The starting design is a 64-residue minibinder that lays two helices against the excreted virulence factor EspC (type VII ESX diderm) from Lentzea, or possibly one domain of it. All binding outcomes here are predictions drawn from modelled complexes, and neither they nor the structures have been measured.

Target sequence: MAGYEVVTRDLREEAKLWQEKADRAEPIVRAVRDAYLTETAFFVGDLATLGVGLATAALEASQYEDFRAFIEKCLTGAVTEFNQIDHALRAIADEYERAESVTEIDLRKFYG

Starting design: MKELAELLKALVKLVIGSSSSEAKEAVKKLVKAFLEFSEDFDDDPESRELYRMLRKEYRKLSRS

Folding the sequences together gives this model.
């Protein structure tokens, strides 16, 4: 096995690890999206406390959604980065293979 | 991942103080999903710290 073939194999194996990270993170992104809640989830009260109950629910829902949405944003950003690393490593491996093929062809022509 | 850990802790703190059982359950399920994800990354100190933190937060939610 040529030295360039070992390097490209290692690069592709590393890319697969990053792809697996992205794949395993996708269900977590879905879990964050599924954690969405409306204001009704936070309402506590009756007719006597209706105004306070509505104001409290709106505040809690806003705070909850801020954290949930930011978590989602961080996760989807991480998934994007994992996929970009996977792609970049595969592109580097492809480039090494192309360069090695050209070199082998040139040597055969010259010495051949 | 430290940013995610702090955000999850803040979310847990928010819902533990809430009267909303629905919110507590939603966050409990979310923390459980993160726990299951982090179990596979025990060869990195940062990942092990995340796992311990998530387990602690899950226990708090289970008691609330």
């Amino acid at each position: 096995m040529a030295g360039y073939e070992v390097v490209t194999r290692d690069l592709r194996e590393e890319a697969k690890l990053w792809q697996e990270k992205a794949d395993r993170a996708e269900p977590i992104v879905r879990a964050v999206r599924d954690a969405y809640l409306t204001e009704t989830a936070f309402f506590v009260g009756d007719l006597a406390t209706l105004g306070v109950g509505l104001a409290t629910a709106a505040l809690e829902a806003s705070q909850y959604e801020d954290f949930r949405a930011f978590i989602e944003k961080c996760l989807t950003g991480a998934v994007t980065e994992f996929n970009q690393i996977d792609h970049a490593l595969r592109a580097i491996a492809d480039e090494y293979e192309r360069a090695e093929s050209v070199t082998e062809i040139d040597l055969r022509k010259f010495y051949g | 991942m430290k940013e995610l850990a702090e955000l999850l802790k803040a979310l847990v703190k928010l819902v533990i103080g809430s009267s909303s059982s629905e919110a507590k359950e939603a966050v409990k399920k979310l923390v459980k999903a993160f726990l299951e994800f982090s179990e596979d990354f025990d060869d990195d100190p940062e990942s092990r710290e995340l796992y311990r933190m998530l387990r602690k937060e899950y226990r708090k939610l289970s008691r609330s």

The binder's first helix sets a row of mostly leucine side chains against target Tyr64, Phe67, Phe70 and Ile71. In the following loop, binder Ser20 hydrogen-bonds to the backbone of target Ala41. The second helix runs from target Leu37 past Val32 and Ile28 to Arg24 and Lys21. Each round makes substitutions in the running best, which is initially this design.

## Round 1

Binder Ala10 touches target Phe67, Glu22 touches target Leu37 and Ala41, and Phe34 covers target Ile28 and Val32. After changing alanine 10 to leucine, glutamate 22 to leucine and phenylalanine 34 to arginine, can you say whether the binder attaches better?

Result: No, it is predicted to attach far less well. The model cannot place it reliably. Arginine probably suits the nonpolar patch poorly, though any of the substitutions could contribute.

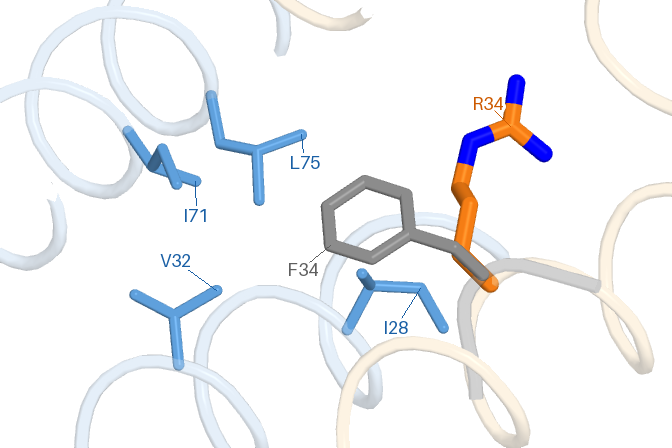
Phenylalanine 34 to arginine, laid onto the earlier pose by target Ile28, Val32, Ile71 and Leu75, with the old side chain gray, the new one orange and target residues blue. In every panel, a dashed line is a polar contact in that particular model; the text follows the consensus of the predictions, so the two can differ.

## Round 2

Binder Glu22 and Ala26 both meet target Leu37, while Phe41 rests against target Lys21 and Arg24. Is binding better with glutamate 22 to isoleucine, alanine 26 to methionine and phenylalanine 41 to glutamate?

Result: No, the prediction is worse. Binder Ile22 keeps target Leu37 but leaves Ala41, Met26 adds target Ala35, and Glu41 forms salt bridges with target Lys21 and Arg24. However, binder Phe34 loses target Ile28 and Val32. Exposed charge pairs may not repay lost nonpolar contact.

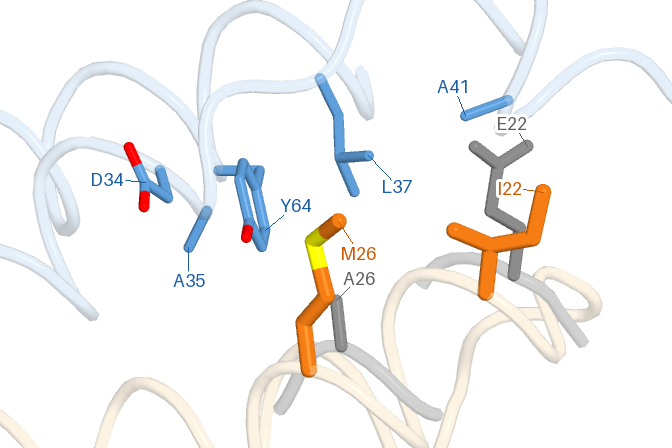
Alanine 26 to methionine and glutamate 22 to isoleucine, near target Ala35, Leu37 and Ala41.

## Round 3

Binder Ala10 sits against target Phe67, and Leu14 against target Gln63 and Tyr64. What verdict describes the effect of alanine 10 to proline with leucine 14 to asparagine?

Result: Decline, predicted to be large. No dependable binding position emerges. Proline lacks the backbone hydrogen that a helix needs, making it a plausible culprit, though it is not tested alone.

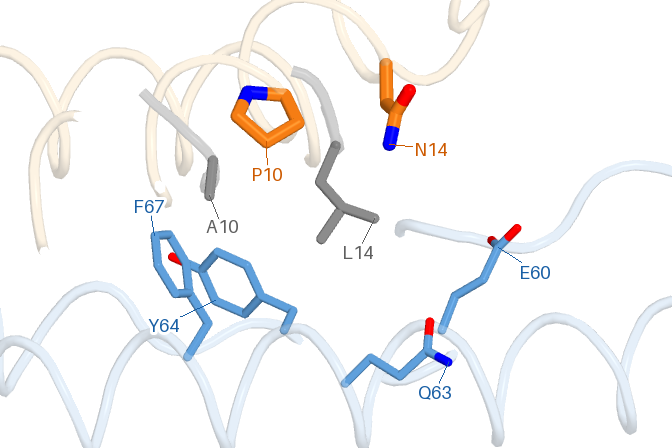
Leucine 14 to asparagine and alanine 10 to proline, near target Gln63, Tyr64 and Phe67.

## Round 4

Binder Leu7 nestles among target Phe67, Phe70 and Ile71, while Ala33 grazes target Ile28 and Ala31. After leucine 7 to methionine and alanine 33 to leucine, would you expect firmer attachment?

Result: No, predicted attachment is much weaker. Both substitutions stay nonpolar, and with the binder's placement uncertain, there are no contacts to explain the drop.

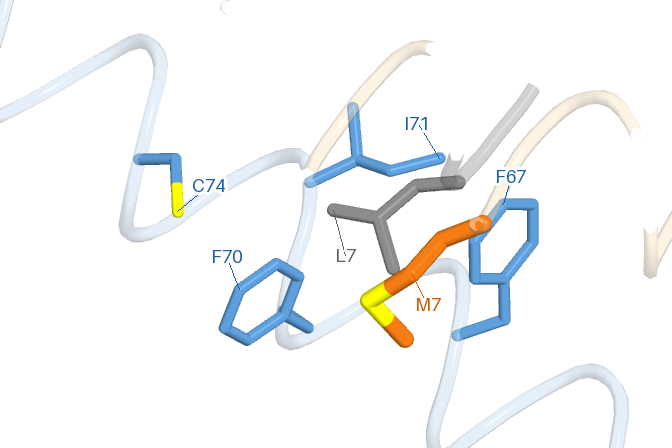
Leucine 7 to methionine, beside target Phe67, Phe70 and Ile71.

## Round 5

Binder Ser18 brushes target Phe42 and Glu60, Leu30 meets target Ala31 and Val32, and Phe41 meets target Lys21 and Arg24. Does it bind better with serine 18 to tyrosine, leucine 30 to phenylalanine and phenylalanine 41 to glutamate?

Result: No, far worse in the prediction, with no trustworthy arrangement of the complex. The two new rings may crowd the interface, and the ring at binder position 41 is gone again.

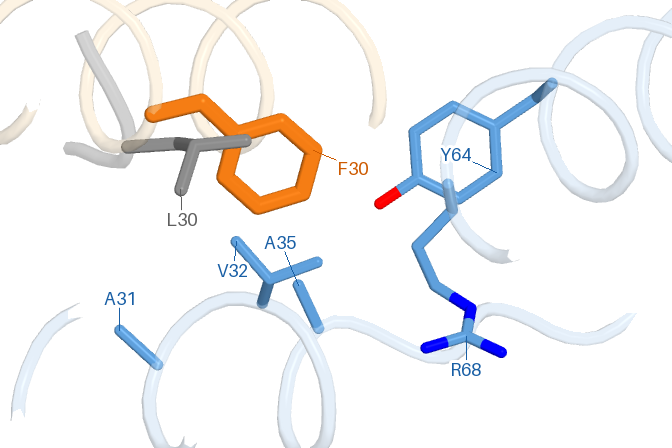
Leucine 30 to phenylalanine, near target Ala31, Val32 and Tyr64.

## Round 6

Binder Leu8 touches target Ile71, and Phe34 touches target Ile28 and Val32. What follows from leucine 8 to phenylalanine and phenylalanine 34 to leucine?

Result: Decline, and a steep one as computed. The model finds no convincing fit. Both replacements of binder Phe34 accompany large losses, hinting that its size and shape matter as well as its nonpolar character.

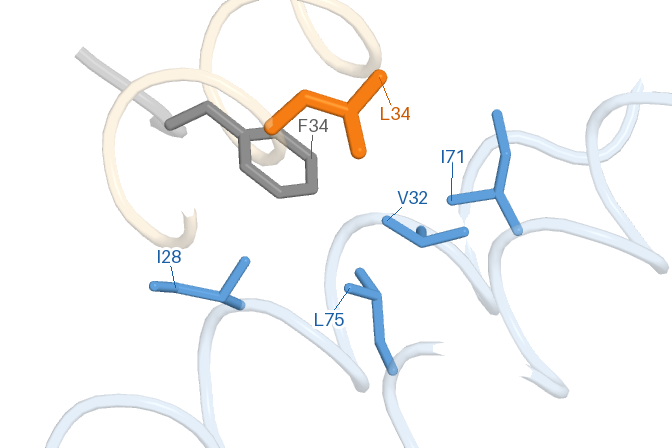
Phenylalanine 34 to leucine, among target Ile28, Val32, Ile71 and Leu75.

## Round 7

Binder Ser18 skims target Phe42 and Glu60, Phe37 covers target Arg24, Ala25 and Ile28, and Phe41 meets target Lys21 and Arg24. Can you tell whether serine 18 to threonine, phenylalanine 37 to isoleucine and phenylalanine 41 to lysine help it attach?

Result: No, it is expected to attach less well. Binder Thr18 touches target Glu60, Ile37 trades target Ala25 for Pro27, and Lys41 keeps only target Arg24. Binder Leu4 and Leu8 leave target Ile71. Losing both rings and putting positive charge beside an arginine probably loosen the fit.

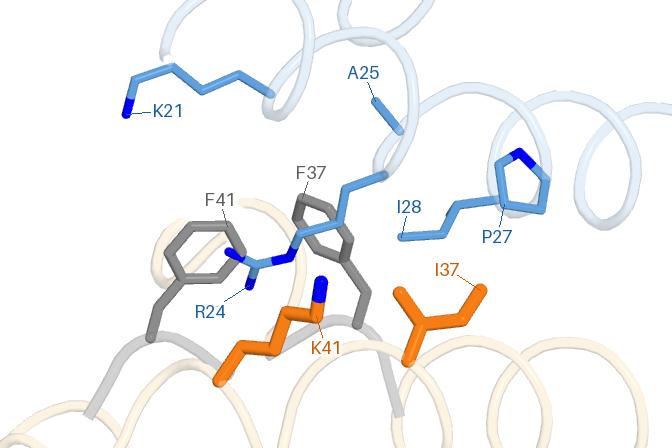
Phenylalanine 37 to isoleucine and phenylalanine 41 to lysine, near target Lys21, Arg24 and Ile28.

## Round 8

Binder Leu14 contacts target Gln63 and Tyr64, Ser18 lightly touches target Phe42 and Glu60, and Phe37 contacts target Arg24, Ala25 and Ile28. Is binding better with leucine 14 to glutamine, serine 18 to asparagine and phenylalanine 37 to glutamine?

Result: No, predicted binding is much worse, and the binder's position is unresolved. Glutamine is probably a poor substitute for a ring over target Ile28, although the three effects cannot be separated.

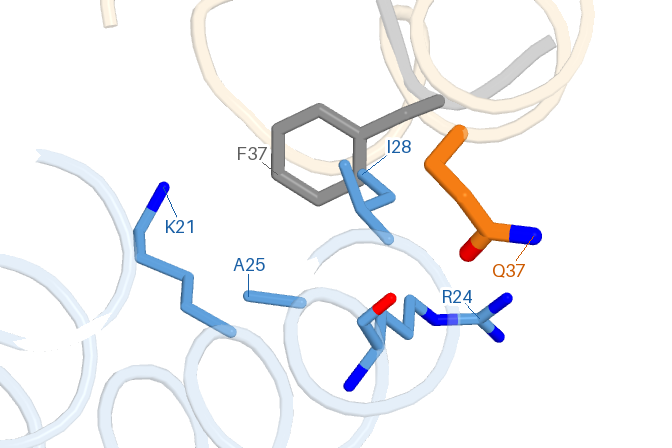
Phenylalanine 37 to glutamine, beside target Arg24, Ala25 and Ile28.

## Round 9

Binder Leu4 meets target Ile71 and Cys74, Leu7 meets target Phe67, Phe70 and Ile71, and Ala26 meets target Leu37. Which word sums up leucine 4 to alanine, leucine 7 to methionine and alanine 26 to glycine?

Result: Improvement, by prediction, and this becomes the running best. The binder shifts on the target. Its Ala4 only grazes target Phe70 and Ile71, Met7 lies against target Phe67 and Phe70, and the Gly26 backbone hydrogen-bonds to target Tyr64. Binder Leu14 moves to target Glu60. Smaller residues at positions 4 and 26 may let the helices settle differently, which could explain why Met7 fares better than in round 4.

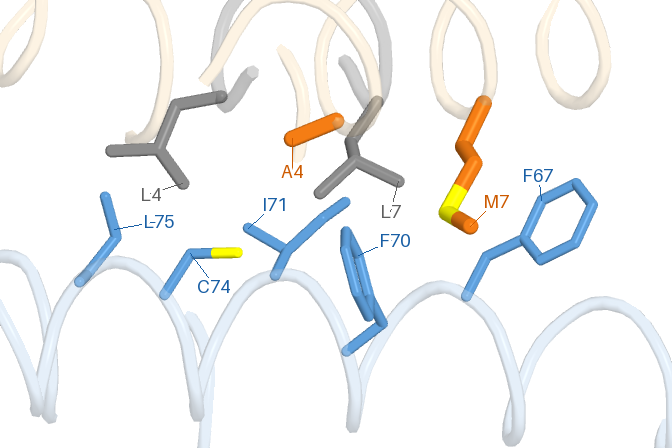
Leucine 7 to methionine and leucine 4 to alanine, near target Phe67, Phe70 and Ile71.

## Round 10

Binder Leu14 now touches target Glu60, Ser19 brushes target Val44, and Ala33 skims target Ile28, Ala31 and Val32. After leucine 14 to asparagine, serine 19 to glycine and alanine 33 to leucine, would you say it attaches better?

Result: Yes, it is predicted to attach better, and all three carry forward. Binder Asn14 keeps target Glu60 and hydrogen-bonds to target Gln63, while Leu33 fills out against target Ile28, Ala31 and Val32. Binder Gly19 still only brushes target Val44, and Gly26 loses its hydrogen bond. Asn14 and Leu33 each appeared in an earlier losing design, so their value probably depends on the shifted pose or the accompanying substitutions.

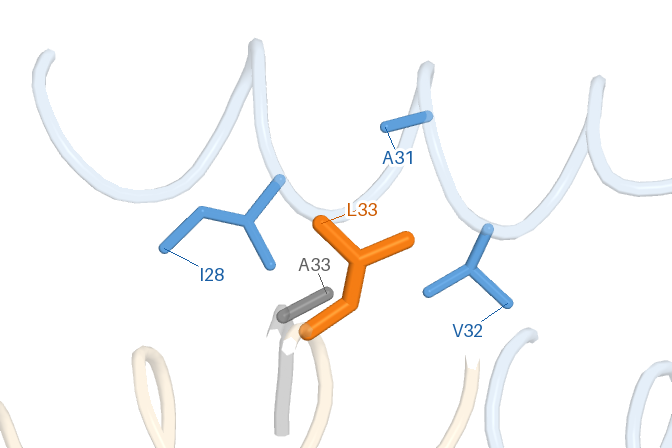
Alanine 33 to leucine, against target Ile28, Ala31 and Val32.

## Round 11

Binder Ala4 contacts target Phe70, Asn14 meets target Glu60 and Gln63, and Phe41 lies among target Lys21, Arg24, Ala25 and Phe82. Does it bind better with alanine 4 to aspartate, asparagine 14 to leucine and phenylalanine 41 to isoleucine?

Result: No, the computed binding is far worse. Binder Asp4 puts charge against target Phe70, and Leu14 adds target Leu59 but cannot hydrogen-bond to Gln63. Binder Ile41 keeps the same neighbours and gains a backbone hydrogen bond to target Lys21. Since contacts largely survive, poorer chemical matching may be responsible.

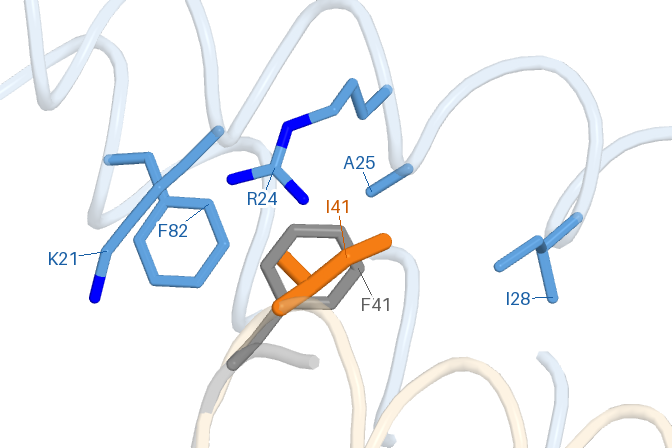
Phenylalanine 41 to isoleucine, among target Lys21, Arg24, Ala25 and Phe82.

## Round 12

Binder Ala10 grazes target Gln63, Leu11 spans target Gln63, Tyr64 and Phe67, and Leu33 covers target Ile28, Ala31 and Val32. What comes of alanine 10 to histidine, leucine 11 to isoleucine and leucine 33 to alanine?

Result: Decline, predicted to be severe. Binder His10 finds no lasting partner, Ile11 keeps only target Phe67, and Ala33 only target Ala31. Thinner nonpolar contact on both helices likely outweighs new hydrogen bonds elsewhere.

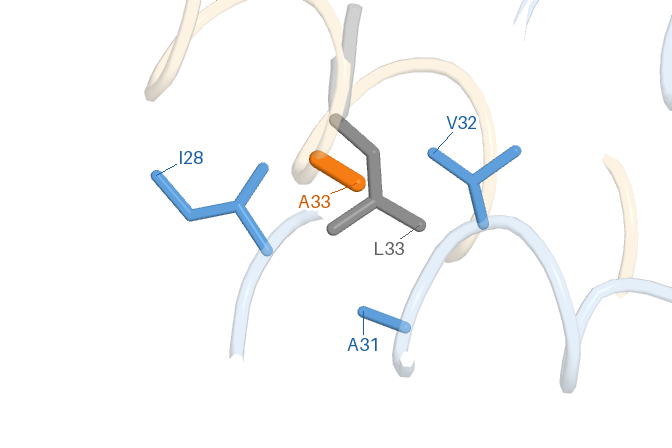
Leucine 33 to alanine, beside target Ile28, Ala31 and Val32.

## Round 13

Binder Met1 just reaches target Cys74, while Asp42 has no consistent target contact. After methionine 1 to serine and aspartate 42 to leucine, can you say whether attachment improves?

Result: Yes, predicted attachment is better, making this the running best. Binder Ser1 brushes target Phe70, Leu42 brushes target Ala78, and Leu11 loses target Phe67. These small changes do not readily explain the gain.

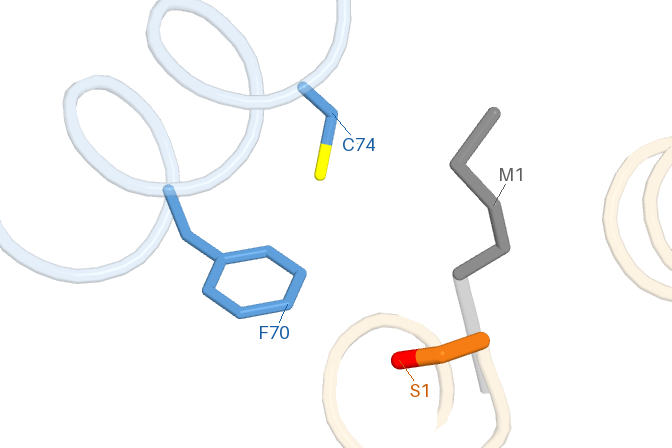
Methionine 1 to serine, near target Phe70 and Cys74.

## Round 14

Binder Ala10 skims target Gln63. Binder Ala23 touches target Phe42 and shares a backbone hydrogen bond with target Ala41, while Leu30 sits among target Val32, Tyr64, Phe67 and Arg68. Is binding better with alanine 10 to proline, alanine 23 to glycine and leucine 30 to isoleucine?

Result: No, it is modelled as far worse. Binder Pro10 makes no lasting contact, Gly23 loses the hydrogen bond and only skims the target, and Ile30 trades target Val32 for Ala35 and Ile71. Proline and glycine may each destabilize their helix.

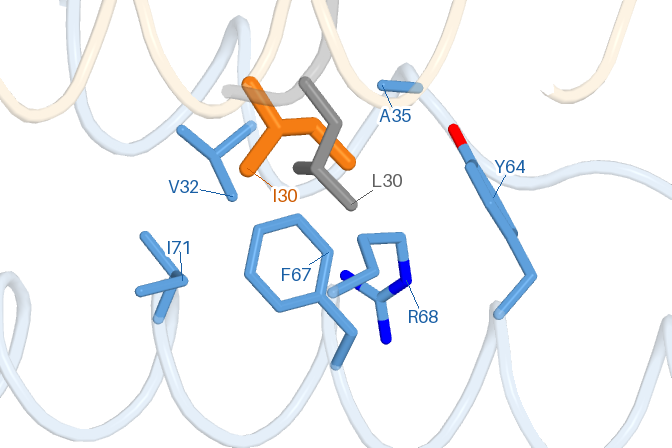
Leucine 30 to isoleucine, among target Val32, Ala35, Tyr64, Phe67 and Ile71.

## Round 15

Binder Glu3 grazes target Phe70, Ser18 hydrogen-bonds to target Glu60, and Ala23 meets target Ala41 and Phe42. What verdict fits glutamate 3 to tyrosine, serine 18 to asparagine and alanine 23 to leucine?

Result: Decline, a large one in the prediction. The pose shifts, and binder Tyr3 and Asn18 have no stable partners. Binder Leu23 reaches target Phe42, Glu60 and Tyr64 without the backbone bond to Ala41. Its bulk may displace the binder.

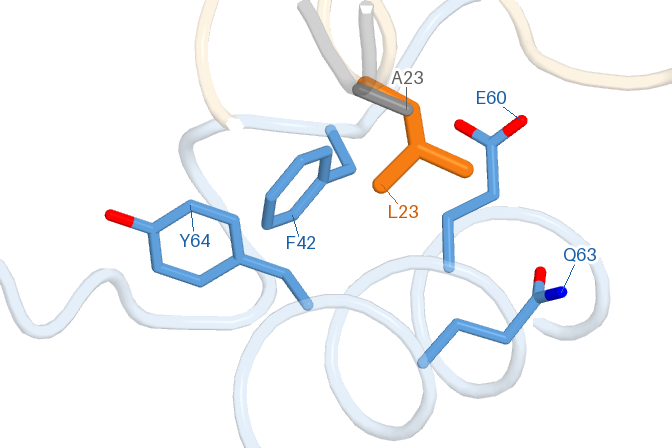
Alanine 23 to leucine, with the old binder laid onto the new pose, near target Phe42, Glu60 and Tyr64.

## Round 16

Binder Leu11 contacts target Gln63 and Tyr64, Ser18 hydrogen-bonds to target Glu60, and Leu42 brushes target Ala78. Would you expect better attachment after leucine 11 to serine, serine 18 to isoleucine and leucine 42 to valine?

Result: No, it is predicted to attach much less well. Binder Ser11 touches only target Phe67, Ile18 meets target Phe42 and Glu60 without a hydrogen bond, and Val42 drops out of contact. The likely cost is losing both a central leucine and a polar partner for target Glu60.

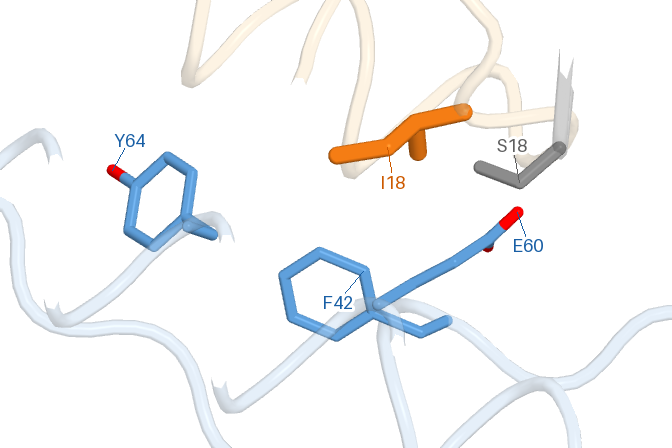
Serine 18 to isoleucine, with the old binder laid onto the new pose, near target Phe42, Glu60 and Tyr64.

## Round 17

Binder Lys2 has no regular target contact, and Leu30 lies among target Val32, Tyr64, Phe67 and Arg68. Does it bind better with lysine 2 to glutamate and leucine 30 to isoleucine?

Result: No, predicted binding is about the same, and the running best stays. Binder Glu2 remains uninvolved, while Ile30 keeps all those neighbours and adds target Ile71. Binder Ala23 loses its backbone hydrogen bond, apparently at little net cost. This suggests that the proline or glycine, more than Ile30, drove the decline in round 14.

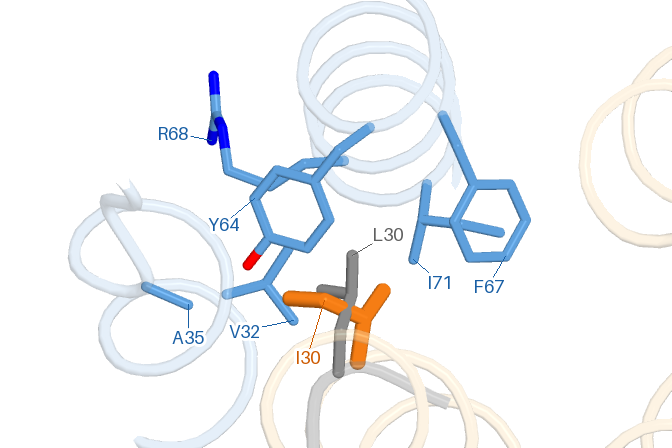
Leucine 30 to isoleucine, among target Val32, Tyr64, Phe67, Arg68 and Ile71.

## What the target favors

The best design comes from round 13, carries the substitutions of rounds 9, 10 and 13, and is predicted to bind far better than the start, with a confidently modelled interface.

Final design: SKEAAEMLKALVKNVIGSGSSEAKEGVKKLVKLFLEFSEDFLDDPESRELYRMLRKEYRKLSRS

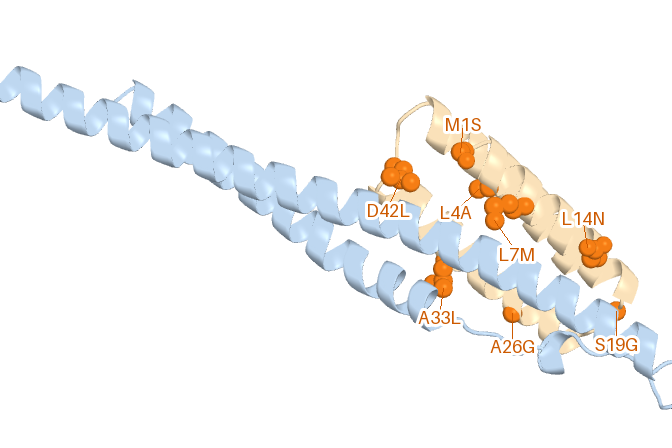
The final complex, with the target pale blue, the binder pale orange and side chains that differ from the start as orange spheres.

The predictions favor a broad nonpolar face. On the first helix, small Ala4, flexible Met7, Leu8 and Leu11 together cover target Tyr64, Phe67 and Phe70. On the second, leucine or isoleucine at 30 fits between target Val32 and Tyr64, and Leu33 covers target Ile28, Ala31 and Val32. Phenylalanines are favored at binder position 34, against target Ile71 and Leu75; at 37, between target Ile28 and Val79; and at 41, by target Arg24 and Phe82.

Near the turn between these helices, the predictions favor compact polar residues: binder Asn14 bonds to target Gln63, Ser18 to target Glu60, and Ser20 to the backbone of target Ala41. Alanine suits binder position 23, close against target Phe42.

They disfavor designs with proline in the first helix, larger residues at 10, 18 or 23, charge at 4, 34 or 41, or replacements for Leu11 and the three interface phenylalanines. Because substitutions always come in groups, each preference remains an inference, and some may hold only in the final pose.